The site on this RNA polymerase sigma factor from Actinomycetes posed a mixed chemical problem. Its helices presented greasy methionine, leucine and aromatic side chains among acidic and basic ones, so a binder had to cover nonpolar surface while accommodating charges of both signs.

Target sequence: MISAGDAGDSPDPLPSQFRDGADGALRAVFDRYGPAVWRLARSVLPTATDAEDVLQATFVSAWQARESYDPARGSLLTWLLAIARRRSIDQLRARRRHERVMTVEAALSPSDAGRADGVDGIVDRLVMADEIRQLPPEQQRLVHLAFFDDLSHQQIAQRTGLPLGTVKSRLRRAMSRLKDRWEVSRVPPQQRQADTHRLG

The starting design was a helical minibinder of 76 residues: DEDEDEDSVSSFVLKMRVFLKFFARLFRKFGEDDDDDDEREEAKEIIRELFLRLLSQADSPEEKKVVLSLAKAFFQ

Modelled complex:
Amino acid sequence: MISAGDAGDSPDPLPSQFRDGADGALRAVFDRYGPAVWRLARSVLPTATDAEDVLQATFVSAWQARESYDPARGSLLTWLLAIARRRSIDQLRARRRHERVMTVEAALSPSDAGRADGVDGIVDRLVMADEIRQLPPEQQRLVHLAFFDDLSHQQIAQRTGLPLGTVKSRLRRAMSRLKDRWEVSRVPPQQRQADTHRLG
Amino acid sequence: DEDEDEDSVSSFVLKMRVFLKFFARLFRKFGEDDDDDDEREEAKEIIRELFLRLLSQADSPEEKKVVLSLAKAFFQ
Repeated sequence: MISAGDAGDSPDPLPSQFRDGADGALRAVFDRYGPAVWRLARSVLPTATDAEDVLQATFVSAWQARESYDPARGSLLTWLLAIARRRSIDQLRARRRHERVMTVEAALSPSDAGRADGVDGIVDRLVMADEIRQLPPEQQRLVHLAFFDDLSHQQIAQRTGLPLGTVKSRLRRAMSRLKDRWEVSRVPPQQRQADTHRLG
Repeated sequence: DEDEDEDSVSSFVLKMRVFLKFFARLFRKFGEDDDDDDEREEAKEIIRELFLRLLSQADSPEEKKVVLSLAKAFFQ
């Protein structure tokens, strides 16, 4: 069960509960984020068995490394996808070594390098979609049109019926909000009380 | 390549890479129109500020090198 930040202070307690090793947190994190990790693994690995191995290894590694997770440096999903990225690349490399033992020419194949590059592309899209979902809805729509559909500001204005200036200002505000999210996410873990100089 | 170290750094670097690709694509759109550069100048300032924050938040020389390398590519 994920507490949806209904309290005034912190919005979502699951990341902290996971970092602290709370009972049930691993299951909750798996239920919430397992589908995204599975989608990454299934998209880049050649077999469902490989993808199941990566899914399991990702959450085992995440649990073992949970105290390394820092909410100030990124969302829990982004952190899990970084682990899944590494596990997927390791799985592809292990297959390449096994195939080299089986045939002399398998080591010359460029397809494993291309698959590793594909891992990064899929990870980037998943992380980006997660960041966009955290914007206000009116910004989400415009950002989606600009970024995923690659429309110009004028095309967006035509598609949405908004004035061109409104499109430009909402996209600029989305950029500013994403920048501010980066600043807010850097909170020193040990000094939640007084620090305060989040301004520097 | 032994990469146990990538987990924490990878999360920071991954988010940074995603944000910079996102900002580069959006920023390019501001320059496709035309003569009114006010929104473009404000967007450029947002991106400059992002790079400064990324650099200040980098915890290791490796992270700082990645930030500086991406800033050079972005503003070349």

All structures and effects on binding described here came from computational prediction, not measurement. Each round was built on the current lead and compared with it, and substitutions always refer to the binder.

## Round 1: F23M, I46V, A58L

Together, F23M, I46V and A58L were predicted to diminish binding sharply. The binder's F23 had rested against target M175, L178 and K179, while methionine reached only M175. Valine at 46 kept only K179, giving up R172, M175 and S176, and position 58 contributed little either way. Thinner coverage of this target helix was a likely cause, though no substitution was isolated.

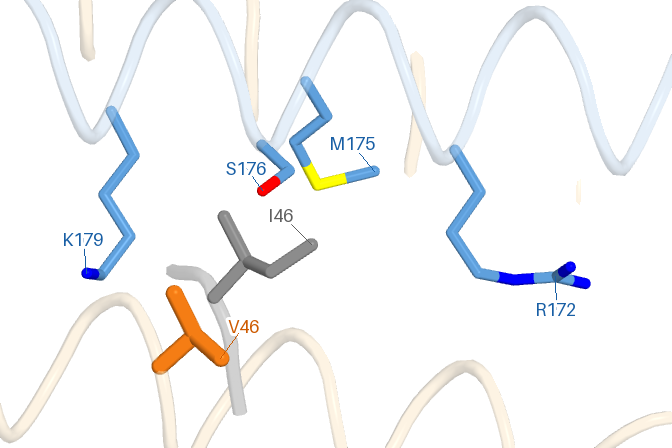
I46V beside target R172, M175, S176 and K179, with the old side chain gray, the new one orange and target residues blue. The close-ups each come from a single predicted structure, whose polar contacts are dashed; the discussion ignores those that don't recur across predictions.

## Round 2: K21V, L26R

With K21V and L26R, the design ranked far lower. Valine could not maintain the salt bridge from binder K21 to target D124. Arginine at 26 stayed against target M175 and added a salt bridge to D150 and backbone hydrogen bonds, but the pose shifted and binder F22 and F23 lost some hydrophobic partners. The new polar contacts apparently did not compensate.

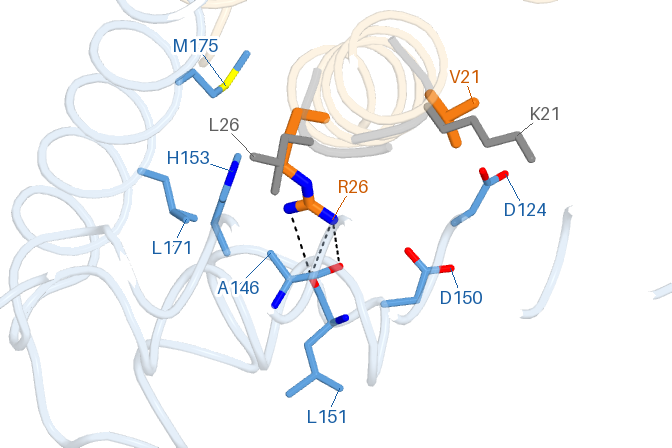
L26R and K21V with target residues including D124, A146, D150 and M175.

## Round 3: L14F

L14F was predicted to boost binding and became the current lead. Leucine had touched target T78, A82 and V123; the ring left T78, kept the other two and extended to R85 and V127. Fuller occupation of this largely nonpolar patch probably explained the gain, which came despite binder R17 and R28 losing their salt bridges.

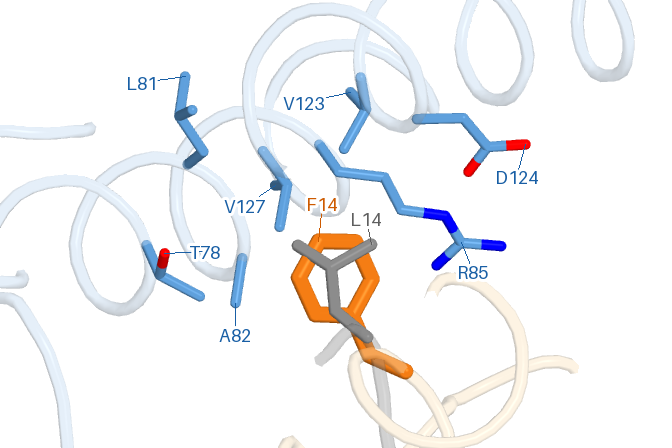
L14F among target T78, A82, R85, V123 and V127.

## Round 4: D59A

D59A left the ranking essentially unchanged and was not kept. The binder's loop aspartate had formed a salt bridge with target R186, whereas alanine made no lasting contact. That peripheral charge pair seemed dispensable.

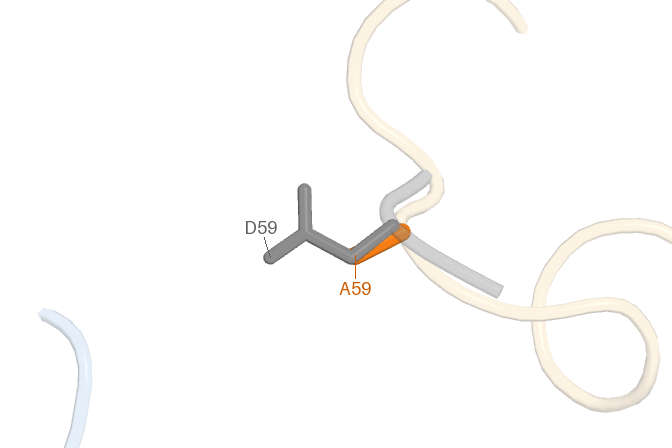
D59A, with the old binder laid onto the new pose and no target residue close enough to draw.

## Round 5: E39N, R53I

The pairing of E39N and R53I ranked about level with the current lead, which stayed. Asparagine replaced a salt bridge to target R172 with a hydrogen bond. Isoleucine gave up a salt bridge to target D180 but also removed a positive charge near K179, against which it now lay. Either both changes were mild or their effects cancelled.

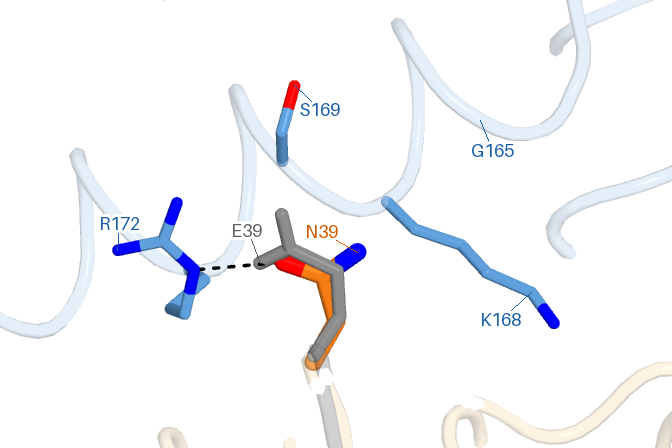
E39N near target K168, S169 and R172.

## Round 6: F14W, F22D

Combining F14W with F22D was predicted to diminish binding greatly, and no reliable pose emerged. The binder's F22 had sat among target M128, I132, V143, F147 and L178, a poor environment for a carboxylate that needs water or a countercharge. Tryptophan might also have been too large at 14, but the two effects could not be separated.

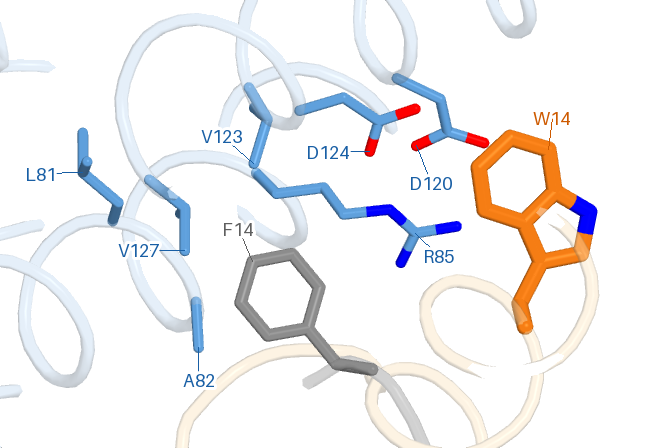
F14W laid onto the earlier design's pose, near target A82, R85, V123 and V127.

## Round 7: E49F, D59P

The design carrying E49F and D59P ranked much lower. Phenylalanine only grazed target K179, where glutamate had formed a salt bridge, and proline lost the contact with target R186. The pose also moved. Since alanine had been tolerated at 59, the lost K179 pairing or proline's backbone constraint seemed the likelier cause.

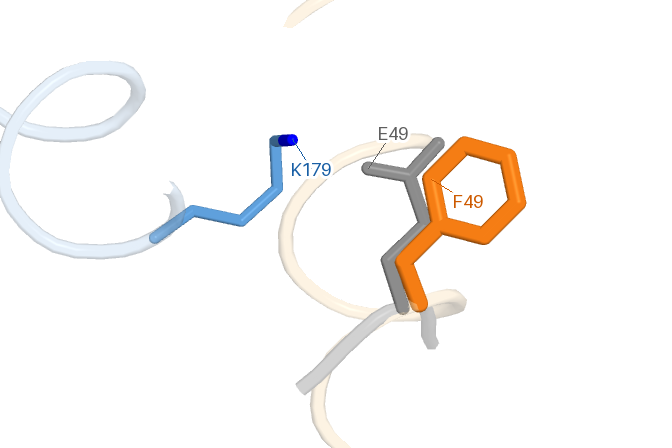
E49F beside target K179.

## Round 8: L54K

On its own, L54K was predicted to diminish binding substantially. Lysine still lay against target W182, as leucine had, and added a hydrogen bond to its backbone. However, binder F12 lost contact with that tryptophan, and binder K15 lost its salt bridge to target E131. A charge at 54 may have disturbed the nonpolar cluster around W182.

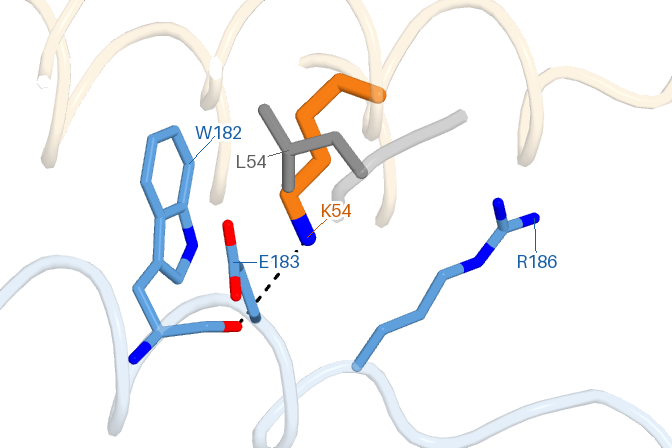
L54K with target W182, E183 and R186.

## Round 9: E39W, E63Q

E39W and E63Q together ranked far lower, with no dependable pose. The binder's glutamates had formed salt bridges with target R172 and R186, respectively. Because neutral asparagine had been accommodated at 39, tryptophan's bulk was a plausible problem, although E63Q may have contributed.

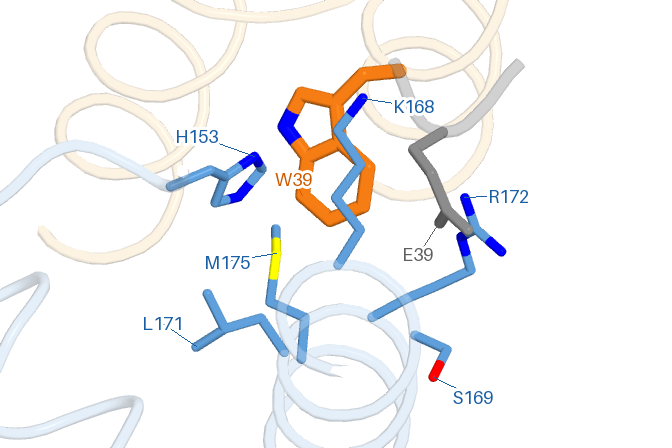
E39W near target K168, S169, R172 and M175.

## Round 10: E4N, Q57K

E4N with Q57K ranked higher, and both were carried forward. Position 4 had no persistent target contact before or after. At 57, hydrogen bonds to target W182 and R186 gave way to one with the backbone of E183. Elsewhere, binder F12 gained contact with target R73, and F14 with T78. Better seating was possible, but the contacts did not single out a cause.

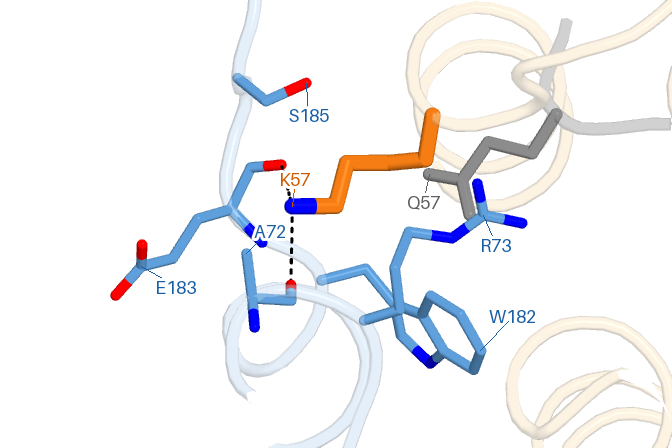
Q57K near target R73, W182 and E183.

## Round 11: E32D, A43N

A large drop in predicted binding followed E32D and A43N, and the model found no convincing pose. Binder E32 had only brushed target S152, whereas A43 sat against M175. A larger, polar amide beside that methionine was the more natural suspect, though it was never tested alone.

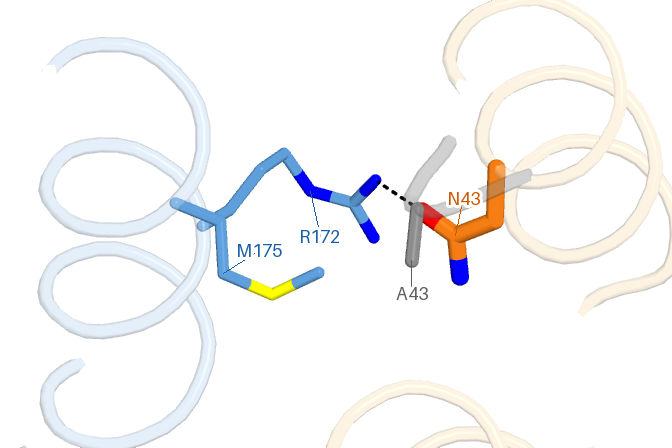
A43N beside target R172 and M175.

## Round 12: D7Y, S10Q, D33E

D7Y, S10Q and D33E made no appreciable difference to the ranking and were dropped. Tyrosine traded a salt bridge with target R86 for contact with A65, and glutamine lost serine's faint touch on R73. The longer acid at 33 hydrogen-bonded to target S152 and the Q154 backbone. These exchanges at the rim brought no net benefit.

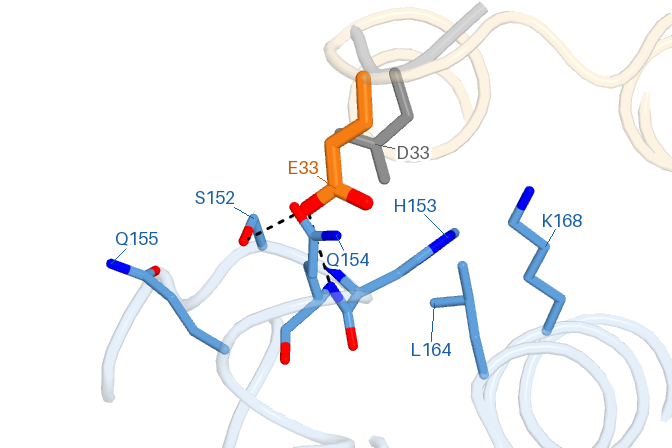
D33E near target S152, H153, Q154 and K168.

## Round 13: F14M, E39Y

The variant with F14M and E39Y ranked lower. Methionine preserved most contacts at 14 but fell short of target V127. Tyrosine lost the salt bridge to target R172 and leaned toward H153 and K168, while binder F30 lost contact with K168 and R172. Either poorer filling at 14 or crowding near F30 could have been responsible.

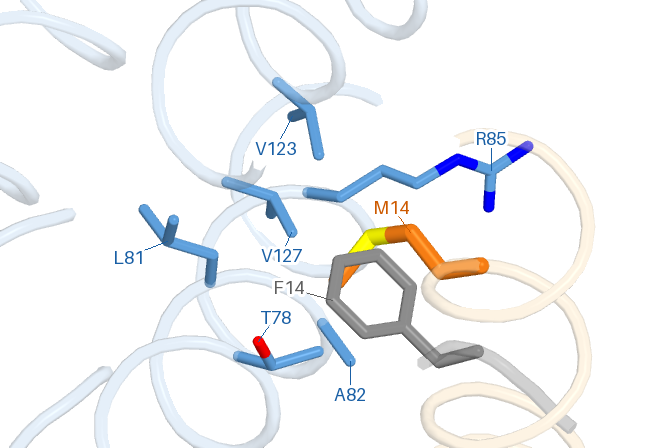
F14M among target T78, L81, A82, V123 and V127.

## Round 14: E42L

E42L alone was predicted to diminish binding severely, leaving no trustworthy pose. Glutamate had both lain along target R172 and paired with its charge. Leucine could offer only nonpolar contact, which suggested that this salt bridge mattered more than the peripheral one removed in round 4.

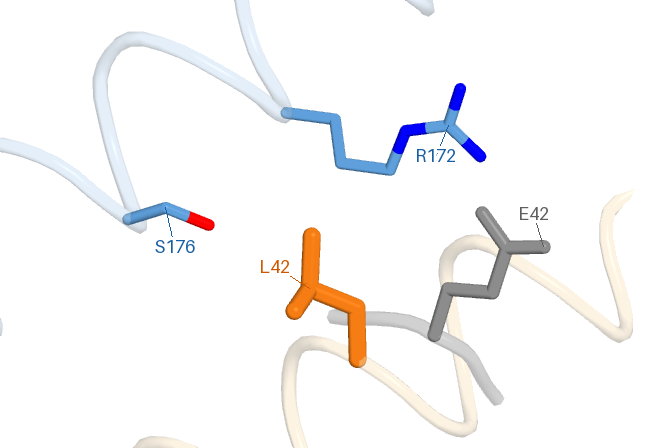
E42L next to target R172 and S176.

## Round 15: D5E, R25K, D59R

D5E, R25K and D59R were jointly predicted to boost binding, and all entered the current lead. Position 5 remained out of steady contact. Lysine at 25 retained the hydrogen bond to the backbone of target F147 and touched D150 without the former salt bridge. Arginine at 59 swapped a salt bridge with target R73 for one with D70, despite staying near R73's positive charge. Binder L26 also gained target A146. No single change could be credited.

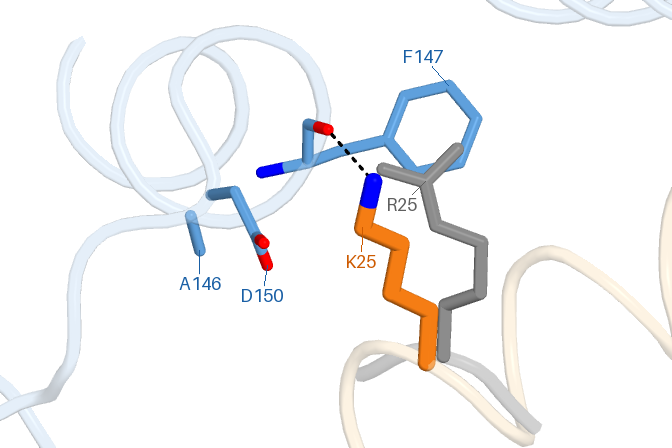
R25K beside target A146, F147 and D150.

## Round 16: F22G, F23L, D33E

With F22G, F23L and D33E, the design ranked far lower. Glycine all but emptied the target pocket formed by M128, I132, V143, F147 and L178. Leucine at 23 lost target K179, and glutamate at 33 lost the salt bridge to K168. Binder F14, V18 and F19 also shed contacts, consistent with a loosened hydrophobic core.

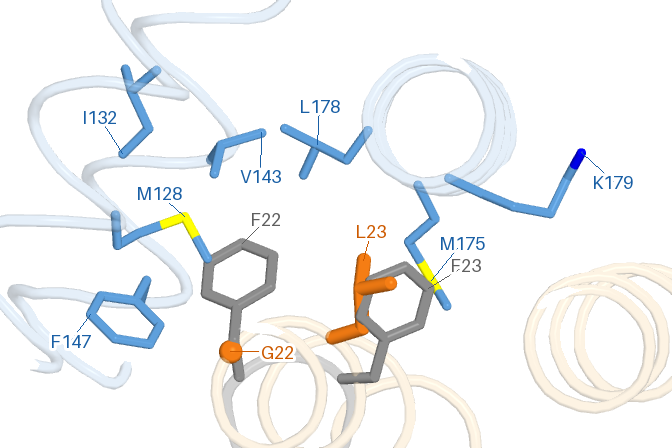
F22G and F23L with target M128, I132, V143, F147, M175, L178 and K179.

## Round 17: L26Y

L26Y was predicted to diminish binding. Tyrosine kept target M175 but exchanged A146 for L171, and the neighbouring binder K29 lost its backbone hydrogen bond to D150 and its close fit against D150 and L151. The larger ring probably displaced that lysine.

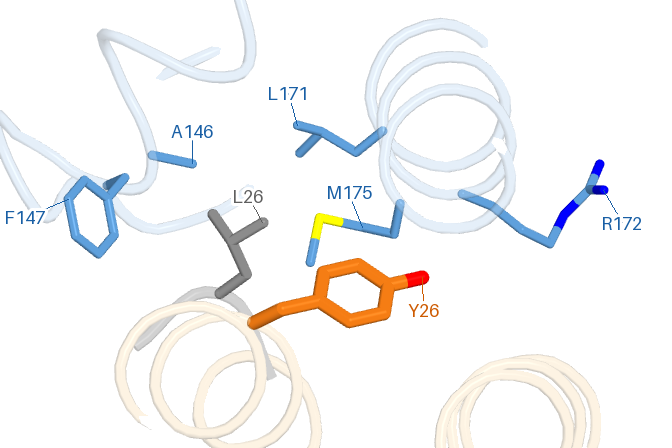
L26Y among target A146, F147, L171 and M175.

## Round 18: F23S

F23S ranked much lower and yielded no credible pose. A small, polar serine could not cover target M175, L178 and K179 as phenylalanine had. This isolated substitution supported the inference that shrinking position 23 had also contributed to the losses in rounds 1 and 16.

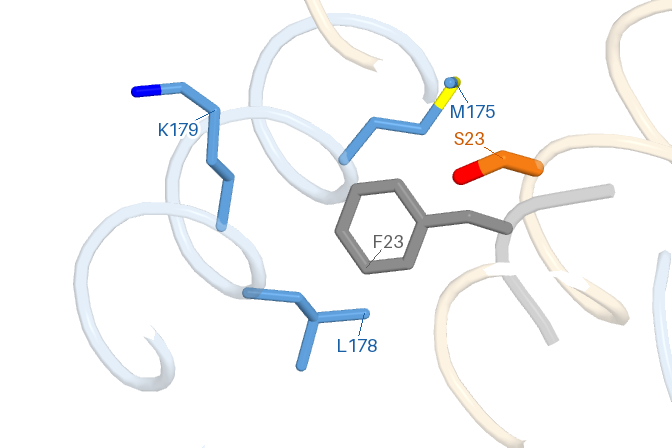
F23S near target M175, L178 and K179.

## The final design

The best design came from round 15 and carried E4N, D5E, L14F, R25K, Q57K and D59R. It ranked far higher than the start, and its interface was predicted with confidence.

Final sequence: DEDNEEDSVSSFVFKMRVFLKFFAKLFRKFGEDDDDDDEREEAKEIIRELFLRLLSKARSPEEKKVVLSLAKAFFQ

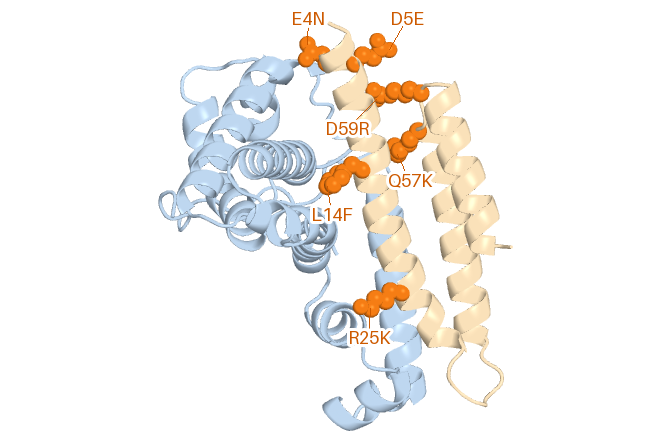
The final complex, with the target pale blue, the binder pale orange and side chains that differ from the start as orange spheres.

## What this target wants

The predictions favored an aromatic face on the binder's first helix: F14 against target A82, V123 and V127, F22 in the pocket between M128 and F147, and F23 over M175 and L178. Positions 14 and 23 had support from single substitutions, while the case for 22 rested on combined ones. Binder F12, V18, F19 and F30 extended this face but were never varied.

Beside it, the predictions favored moderately sized nonpolar residues, with binder L26 against target M175 and L54 against W182. Grouped substitutions also pointed to retaining A43 and I46 near M175. Among the charges, binder E42 opposite target R172 had the clearest support, with weaker evidence for K21 opposite D124 and E49 opposite K179. Binder position 39 accepted glutamate or asparagine, and rim positions such as 7, 10, 33 and 59 tolerated some variation.

The changes to avoid, by these predictions, were smaller or polar residues at binder 22 and 23, lysine at 54, loss of the acid at 42, and bulky rings at 26 and probably 39. Added hydrogen bonds and salt bridges did not make up for disturbed hydrophobic contacts.